Designing a nanobody against a DUF1064 protein

The binder covers a patch of strands, loops and a short stretch of helix on a DUF1064 domain-containing protein from Burkholderiaceae. This surface mixes nonpolar side chains, charged groups and exposed backbone.

Target sequence: ERDRWIELSRQLAAGEISDLERQVVFVLAESVVIDGRKKPALRYIADFVYERDGNTVIEDVKGMVTREYRIKRHLMAVRGLQIVEIK

Starting nanobody: QVQLQESGGGLVQAGGSLRLSCAVSGSFPNIRNMDWYRQAPGKQRELVASLKKKRGTSYADSVKGRFTITRDNAKNTVYLQMNSLKPEDTAVYYCHALDRDPYNPRVIYLYWGQGTQVTVSS

Residues are numbered sequentially along each chain, not by an antibody scheme. At the start, the binder's CDR3 loop runs alongside target V25 to V27 and reaches R79 and L81, while CDR1 and CDR2 face target E21, E51 and G54. Each variant is made from, and compared with, the best design so far, called the reference. All structures, and every gain, loss or lack of effect, are computed rather than measured.

1. What does M34V+L110I, in CDR1 and CDR3, do to the starting design? Result: predicted affinity increases greatly, and this variant becomes the reference. Position 34 has no lasting target contact before or after. I110 rests against target F26, R79 and L81, as leucine did, and binder R106 gains packing against target Q23. Isoleucine branches nearer the backbone and may favor an extended CDR3, but neither edit can be credited alone.

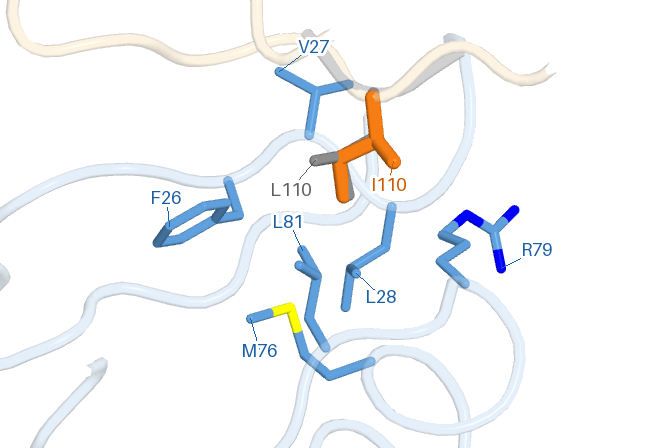
L110I near target F26, R79 and L81, with the old side chain gray, the new one orange and target residues blue. These views use one predicted model apiece and draw its polar contacts as dashes; the description keeps to bonds found in a majority of the models.

2. How does N30L, which makes a polar CDR1 residue nonpolar, fare? Result: it is predicted to destabilize the complex severely. Neither side chain holds a contact with the target, yet binder R32 loses its salt bridge to target E21, K52 its hydrogen bond to the target G54 backbone, and R106 its packing against target Q23. The effect seems indirect, perhaps through the shape of CDR1.

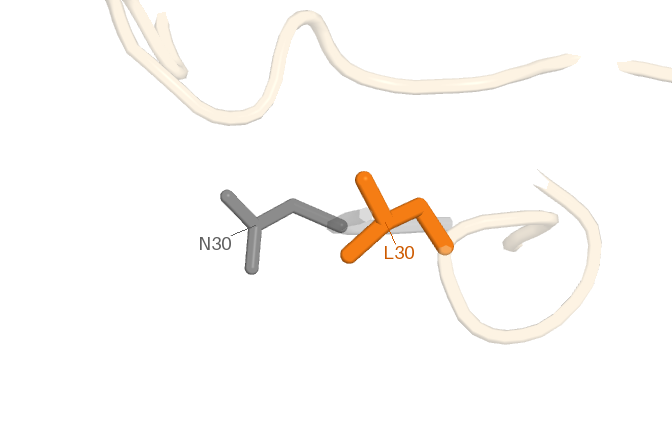
N30L, with no target residue near enough to draw.

3. What follows from R32H+S58Q, in CDR1 and CDR2? Result: the modelled interface deteriorates sharply. R32 forms salt bridges with target E21 and E51, whereas the shorter, mostly uncharged histidine makes no lasting contact. S58 sits against target G54 and hydrogen-bonds to its backbone, whereas glutamine only grazes target N55. Binder K52 also loses its hold on target E51 and G54. Either edit could be responsible.

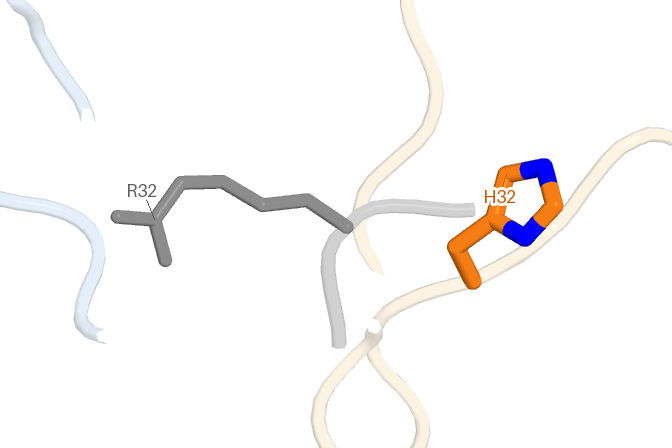
R32H, with the old binder laid onto the new pose and no target residue near enough to draw.

4. What happens when H96D puts an acid at the base of CDR3? Result: predicted affinity decreases steeply. Histidine lightly touches target R79 and L81; aspartate only brushes R79, forming no salt bridge despite the opposite charge. Binder K54 gains a salt bridge with target D19, but binder N33, K52 and S58 lose contacts with target T56, E51 and G54, respectively. This suggests a shift in how the nanobody sits.

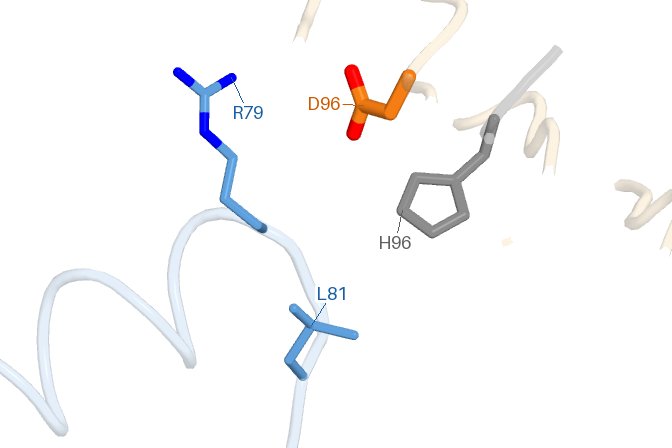
H96D beside target R79 and L81.

5. How does Y109M, exchanging a CDR3 ring for a flexible chain, compare? Result: the edit is predicted to be deleterious. Tyrosine and methionine each lie against target V27, so the contacts do not explain the difference. A broad, rigid ring may simply cover that valine better.

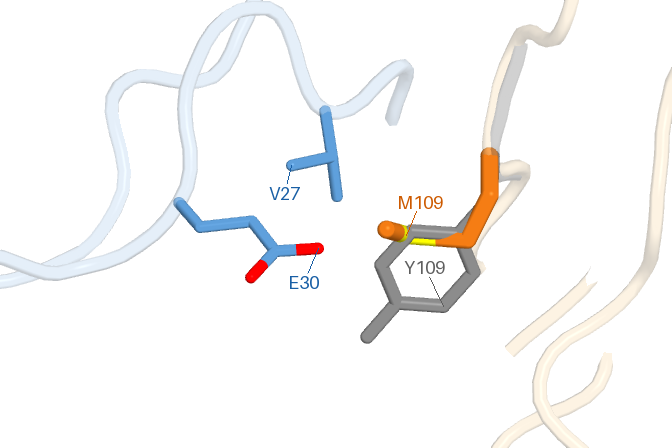
Y109M with target V27 and E30.

6. What comes of K52L+R100N, which removes positive charges from CDR2 and CDR3? Result: the modelled interface improves, and both edits pass into the reference. The salt bridges from K52 to target E51 and from R100 to target E21 disappear, as does the lysine's hydrogen bond to target G54. N100 makes no lasting contact, while L52 nestles against E51 and G54. Elsewhere, binder Y37 and R45 gain hydrogen bonds to the backbone of target G80 and V78, and binder K54 forms a salt bridge with target D19. These gains plausibly outweigh the losses, though each edit's share is unknown.

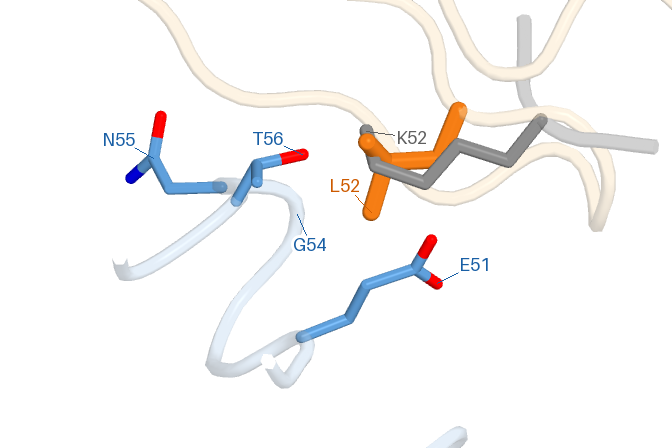
K52L among target E51, G54, N55 and T56.

7. What is the effect of R106S+V107I in CDR3? Result: predicted affinity decreases greatly. Serine keeps the backbone pairing with target V25 but lacks arginine's packing against target Q23 and V25 and its hydrogen bond to the Q23 backbone. I107 meets V25 as valine does. Losing the long side chain is a plausible cost, but the edits are not separated.

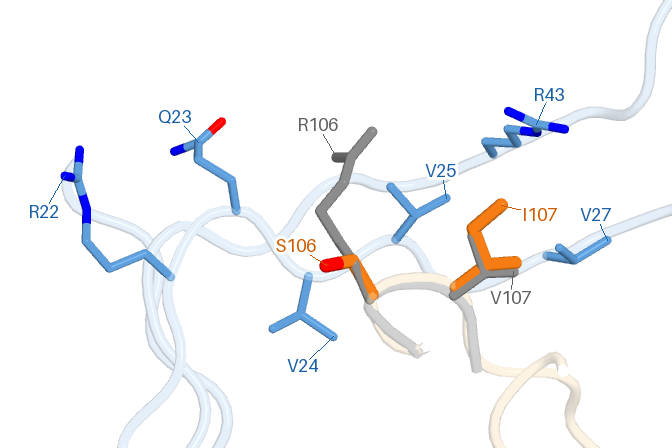
R106S+V107I along target R22 to V25, with V27 and R43.

8. What about V107L alone? Result: it is predicted to be strongly deleterious. Valine lies against target V25, and leucine reaches V27 as well, so the contacts offer no clear reason for the drop. The small valine may fit this paired stretch of CDR3 better than a larger side chain does.

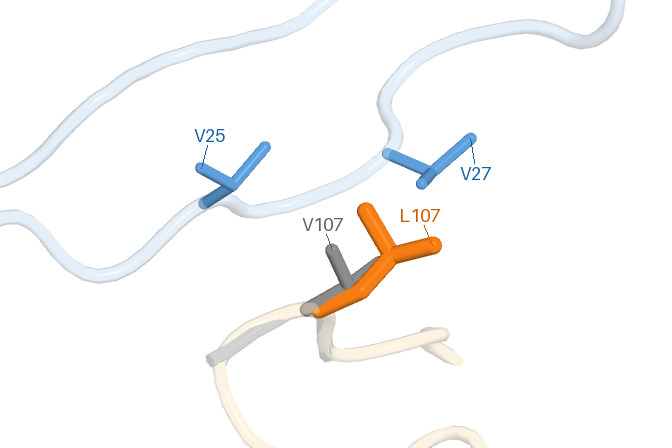
V107L next to target V25 and V27.

9. How does CDR3 respond to Y109I+I110M? Result: the pair is predicted to destabilize the complex greatly. In the reference, Y109 covers target V27, while I110 contacts target F26, R79 and L81 and hydrogen-bonds to R79 through its own backbone. The variant cannot be placed reliably on the target, so its contacts are unknown. Keeping these positions hydrophobic is apparently not enough.

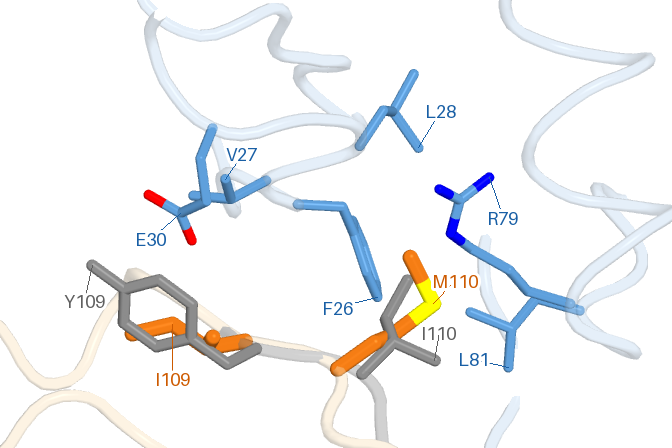
Y109I+I110M with target F26, V27, R79 and L81.

10. What does an aromatic ring do when I108F introduces it in CDR3? Result: the modelled interface deteriorates severely. I108 presses against target V24 and F26, and its backbone pairs with target V25 and V27. With phenylalanine, the binding arrangement becomes uncertain. The ring may be too bulky where the backbones come so close.

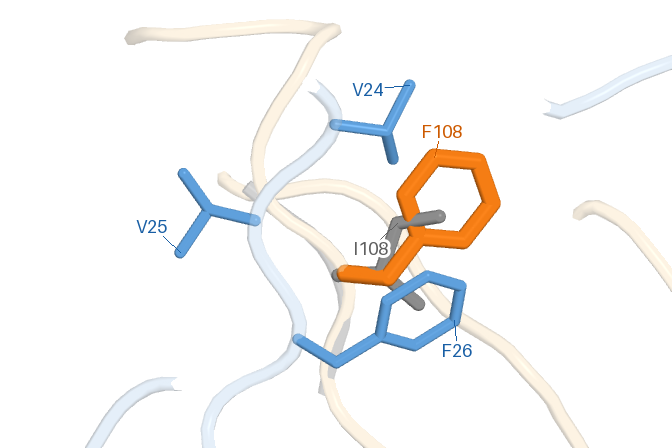
I108F beside target V24, V25 and F26.

11. What happens when L52G removes a CDR2 side chain? Result: predicted affinity decreases. Glycine only skims target E51 and G54, where leucine fits closely, and binder S58 loses its hydrogen bond to the G54 backbone. Leucine probably fills space that helps seat CDR2 on this target loop.

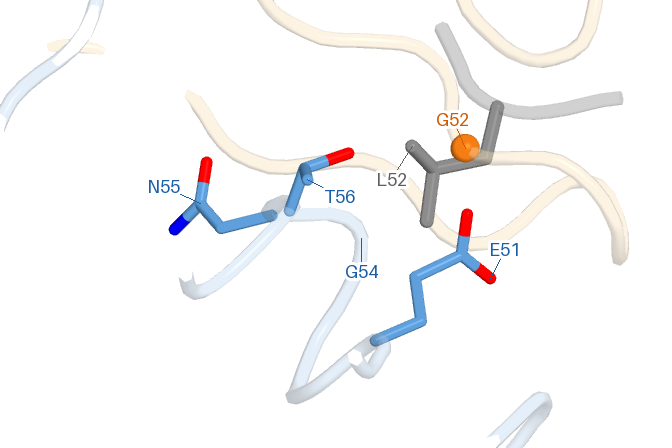
L52G with target E51, G54, N55 and T56.

12. How does R106K+V107I, which conserves the charge of CDR3, turn out? Result: it is predicted to destabilize the complex. Lysine retains the backbone pairing with target V25, but hydrogen-bonds to the backbone of target R22 instead of Q23 and loses arginine's packing. I107 only grazes target V25 and V27, and binder R45 loses its bond to target V78. The drop is milder than in variant 7, which shares V107I, suggesting that length or positive charge helps at 106.

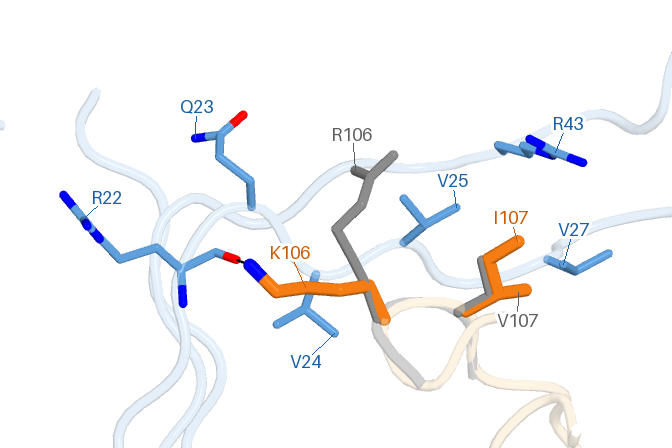
R106K+V107I near target R22, Q23, V25 and V27.

13. What follows when G56Y adds a large side chain to CDR2? Result: the modelled interface deteriorates markedly. Tyrosine, like glycine, has only marginal contact with target G54. Meanwhile binder K54 loses its salt bridge with target D19, and binder S58 loses its hydrogen bond and packing with target G54. Glycine may permit a loop shape that positions these neighbors.

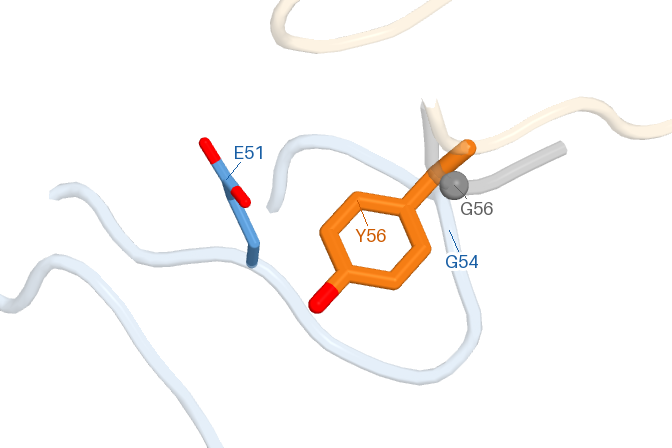
G56Y near target E51 and G54.

14. What does L52F+Y109G, adding a ring in CDR2 and removing one in CDR3, do? Result: the combination is predicted to be highly deleterious. No dependable arrangement emerges, so nothing shows what replaces the packing of L52 against target E51 and G54, or of Y109 against target V27. Crowding at 52 and lost cover at 109 are both possible.

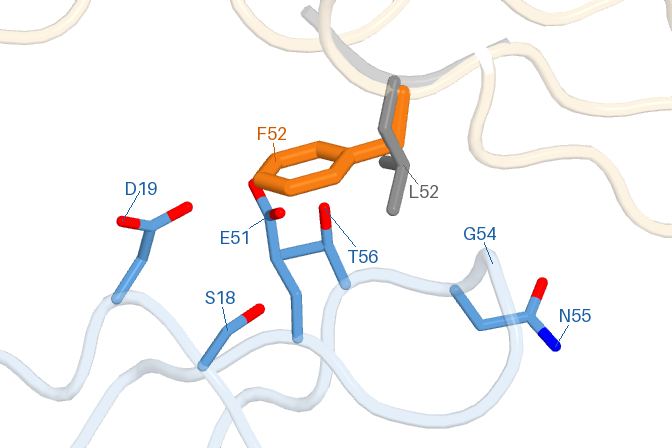
L52F, with the variant laid onto the earlier design's pose, near target D19, E51, G54 and T56.

15. How does L52A+I108L, in CDR2 and CDR3, compare? Result: predicted affinity decreases sharply. Alanine still meets target G54 but no longer E51, while L108 keeps isoleucine's packing and backbone partners. Binder L98 gains contact with target F26, but binder S58 lets go of target G54, and R45 loses its bond to target V78. The CDR2 losses resemble those of L52G, although altered branching at 108 may also contribute.

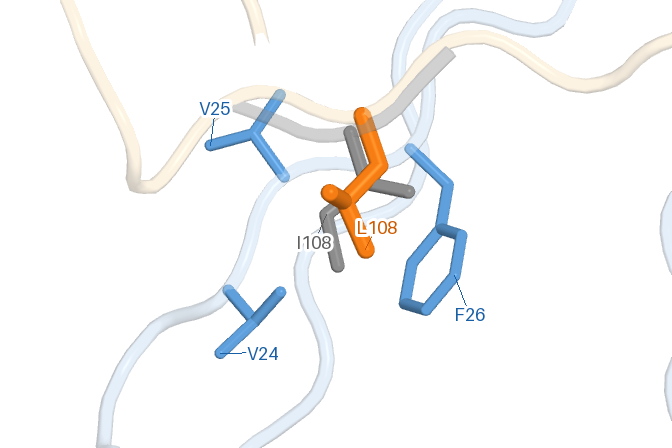
I108L with target V24, V25 and F26.

16. What is the effect of Y109N, which puts a small amide in CDR3? Result: it is predicted to destabilize the complex strongly. Tyrosine lies over target V27, whereas the variant's placement is too uncertain to assign contacts. Since methionine costs less in an earlier reference, a sizeable nonpolar surface seems to matter here.

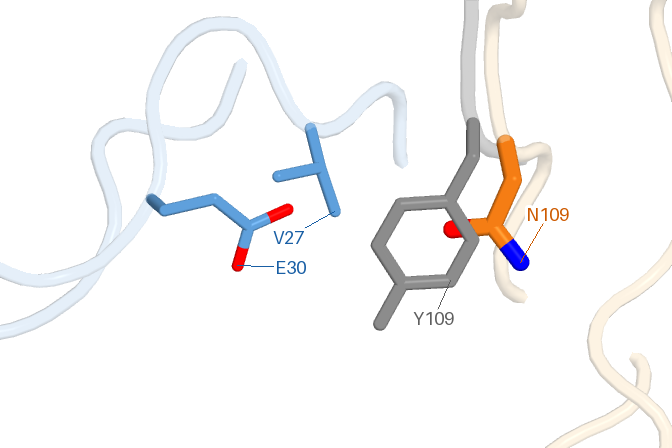
Y109N near target V27 and E30.

17. What comes of N33S, which shortens a polar CDR1 side chain? Result: predicted affinity increases, and the variant becomes the reference. Asparagine and serine alike only brush target T56, so the contacts leave the gain unexplained.

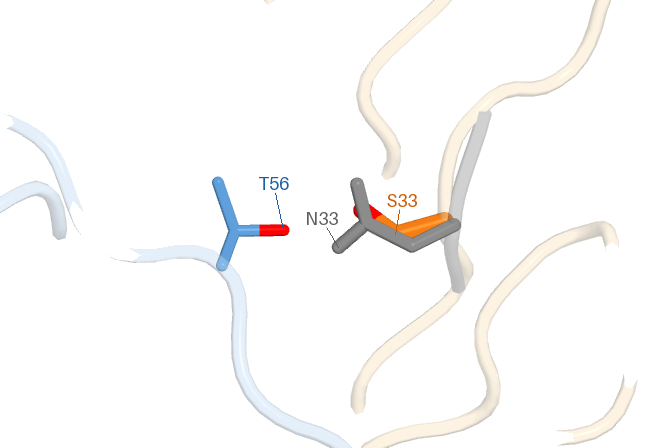
N33S beside target T56.

18. How does I108V, trimming a CDR3 side chain by one carbon, fare? Result: the edit is predicted to be about neutral, and the reference keeps I108. Valine gives up packing against target V24 but retains F26 and the backbone pairing with target V25 and V27. Together with I108F, this suggests that a compact side chain branched near the backbone suits the position.

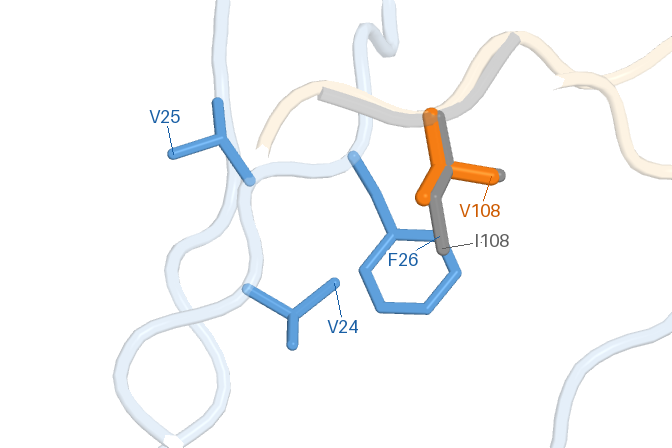
I108V next to target V24, V25 and F26.

The best design overall is variant 17, which carries M34V+L110I, K52L+R100N and N33S. Its predicted affinity is far above that of the start, and its interface is modelled with confidence.

Final nanobody: QVQLQESGGGLVQAGGSLRLSCAVSGSFPNIRSVDWYRQAPGKQRELVASLLKKRGTSYADSVKGRFTITRDNAKNTVYLQMNSLKPEDTAVYYCHALDNDPYNPRVIYIYWGQGTQVTVSS

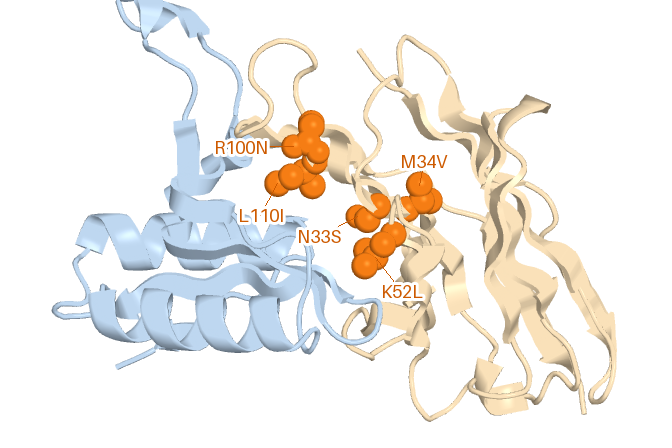
The whole final complex, with the target pale blue, the binder pale orange and side chains that differ from the start as orange spheres.

The predictions favor a binder whose CDR3 pairs backbone to backbone with target V25 and V27 and covers the nearby nonpolar surface with closely fitting side chains. That means a long, basic residue at 106, valine at 107, isoleucine or valine at 108 against target F26, and tyrosine at 109 over target V27. The best design adds I110 against target F26, R79 and L81, while binder Y37, R45, H96 and W112 hydrogen-bond to the target backbone from V78 to G80.

Around target E51 and G54, the predictions favor a medium-sized nonpolar leucine at binder position 52, glycine at 56 and a small serine at 33. The best design also has S58 hydrogen-bonded to target G54 and N55, with binder R32 and K54 supplying positive charge for target E21 and D19.

They disfavor extra bulk at binder positions 56, 107 and 108, loss of the ring at 109 or the side chain at 52, aspartate at 96, and leucine at 30, even though that position has no lasting contact with the target.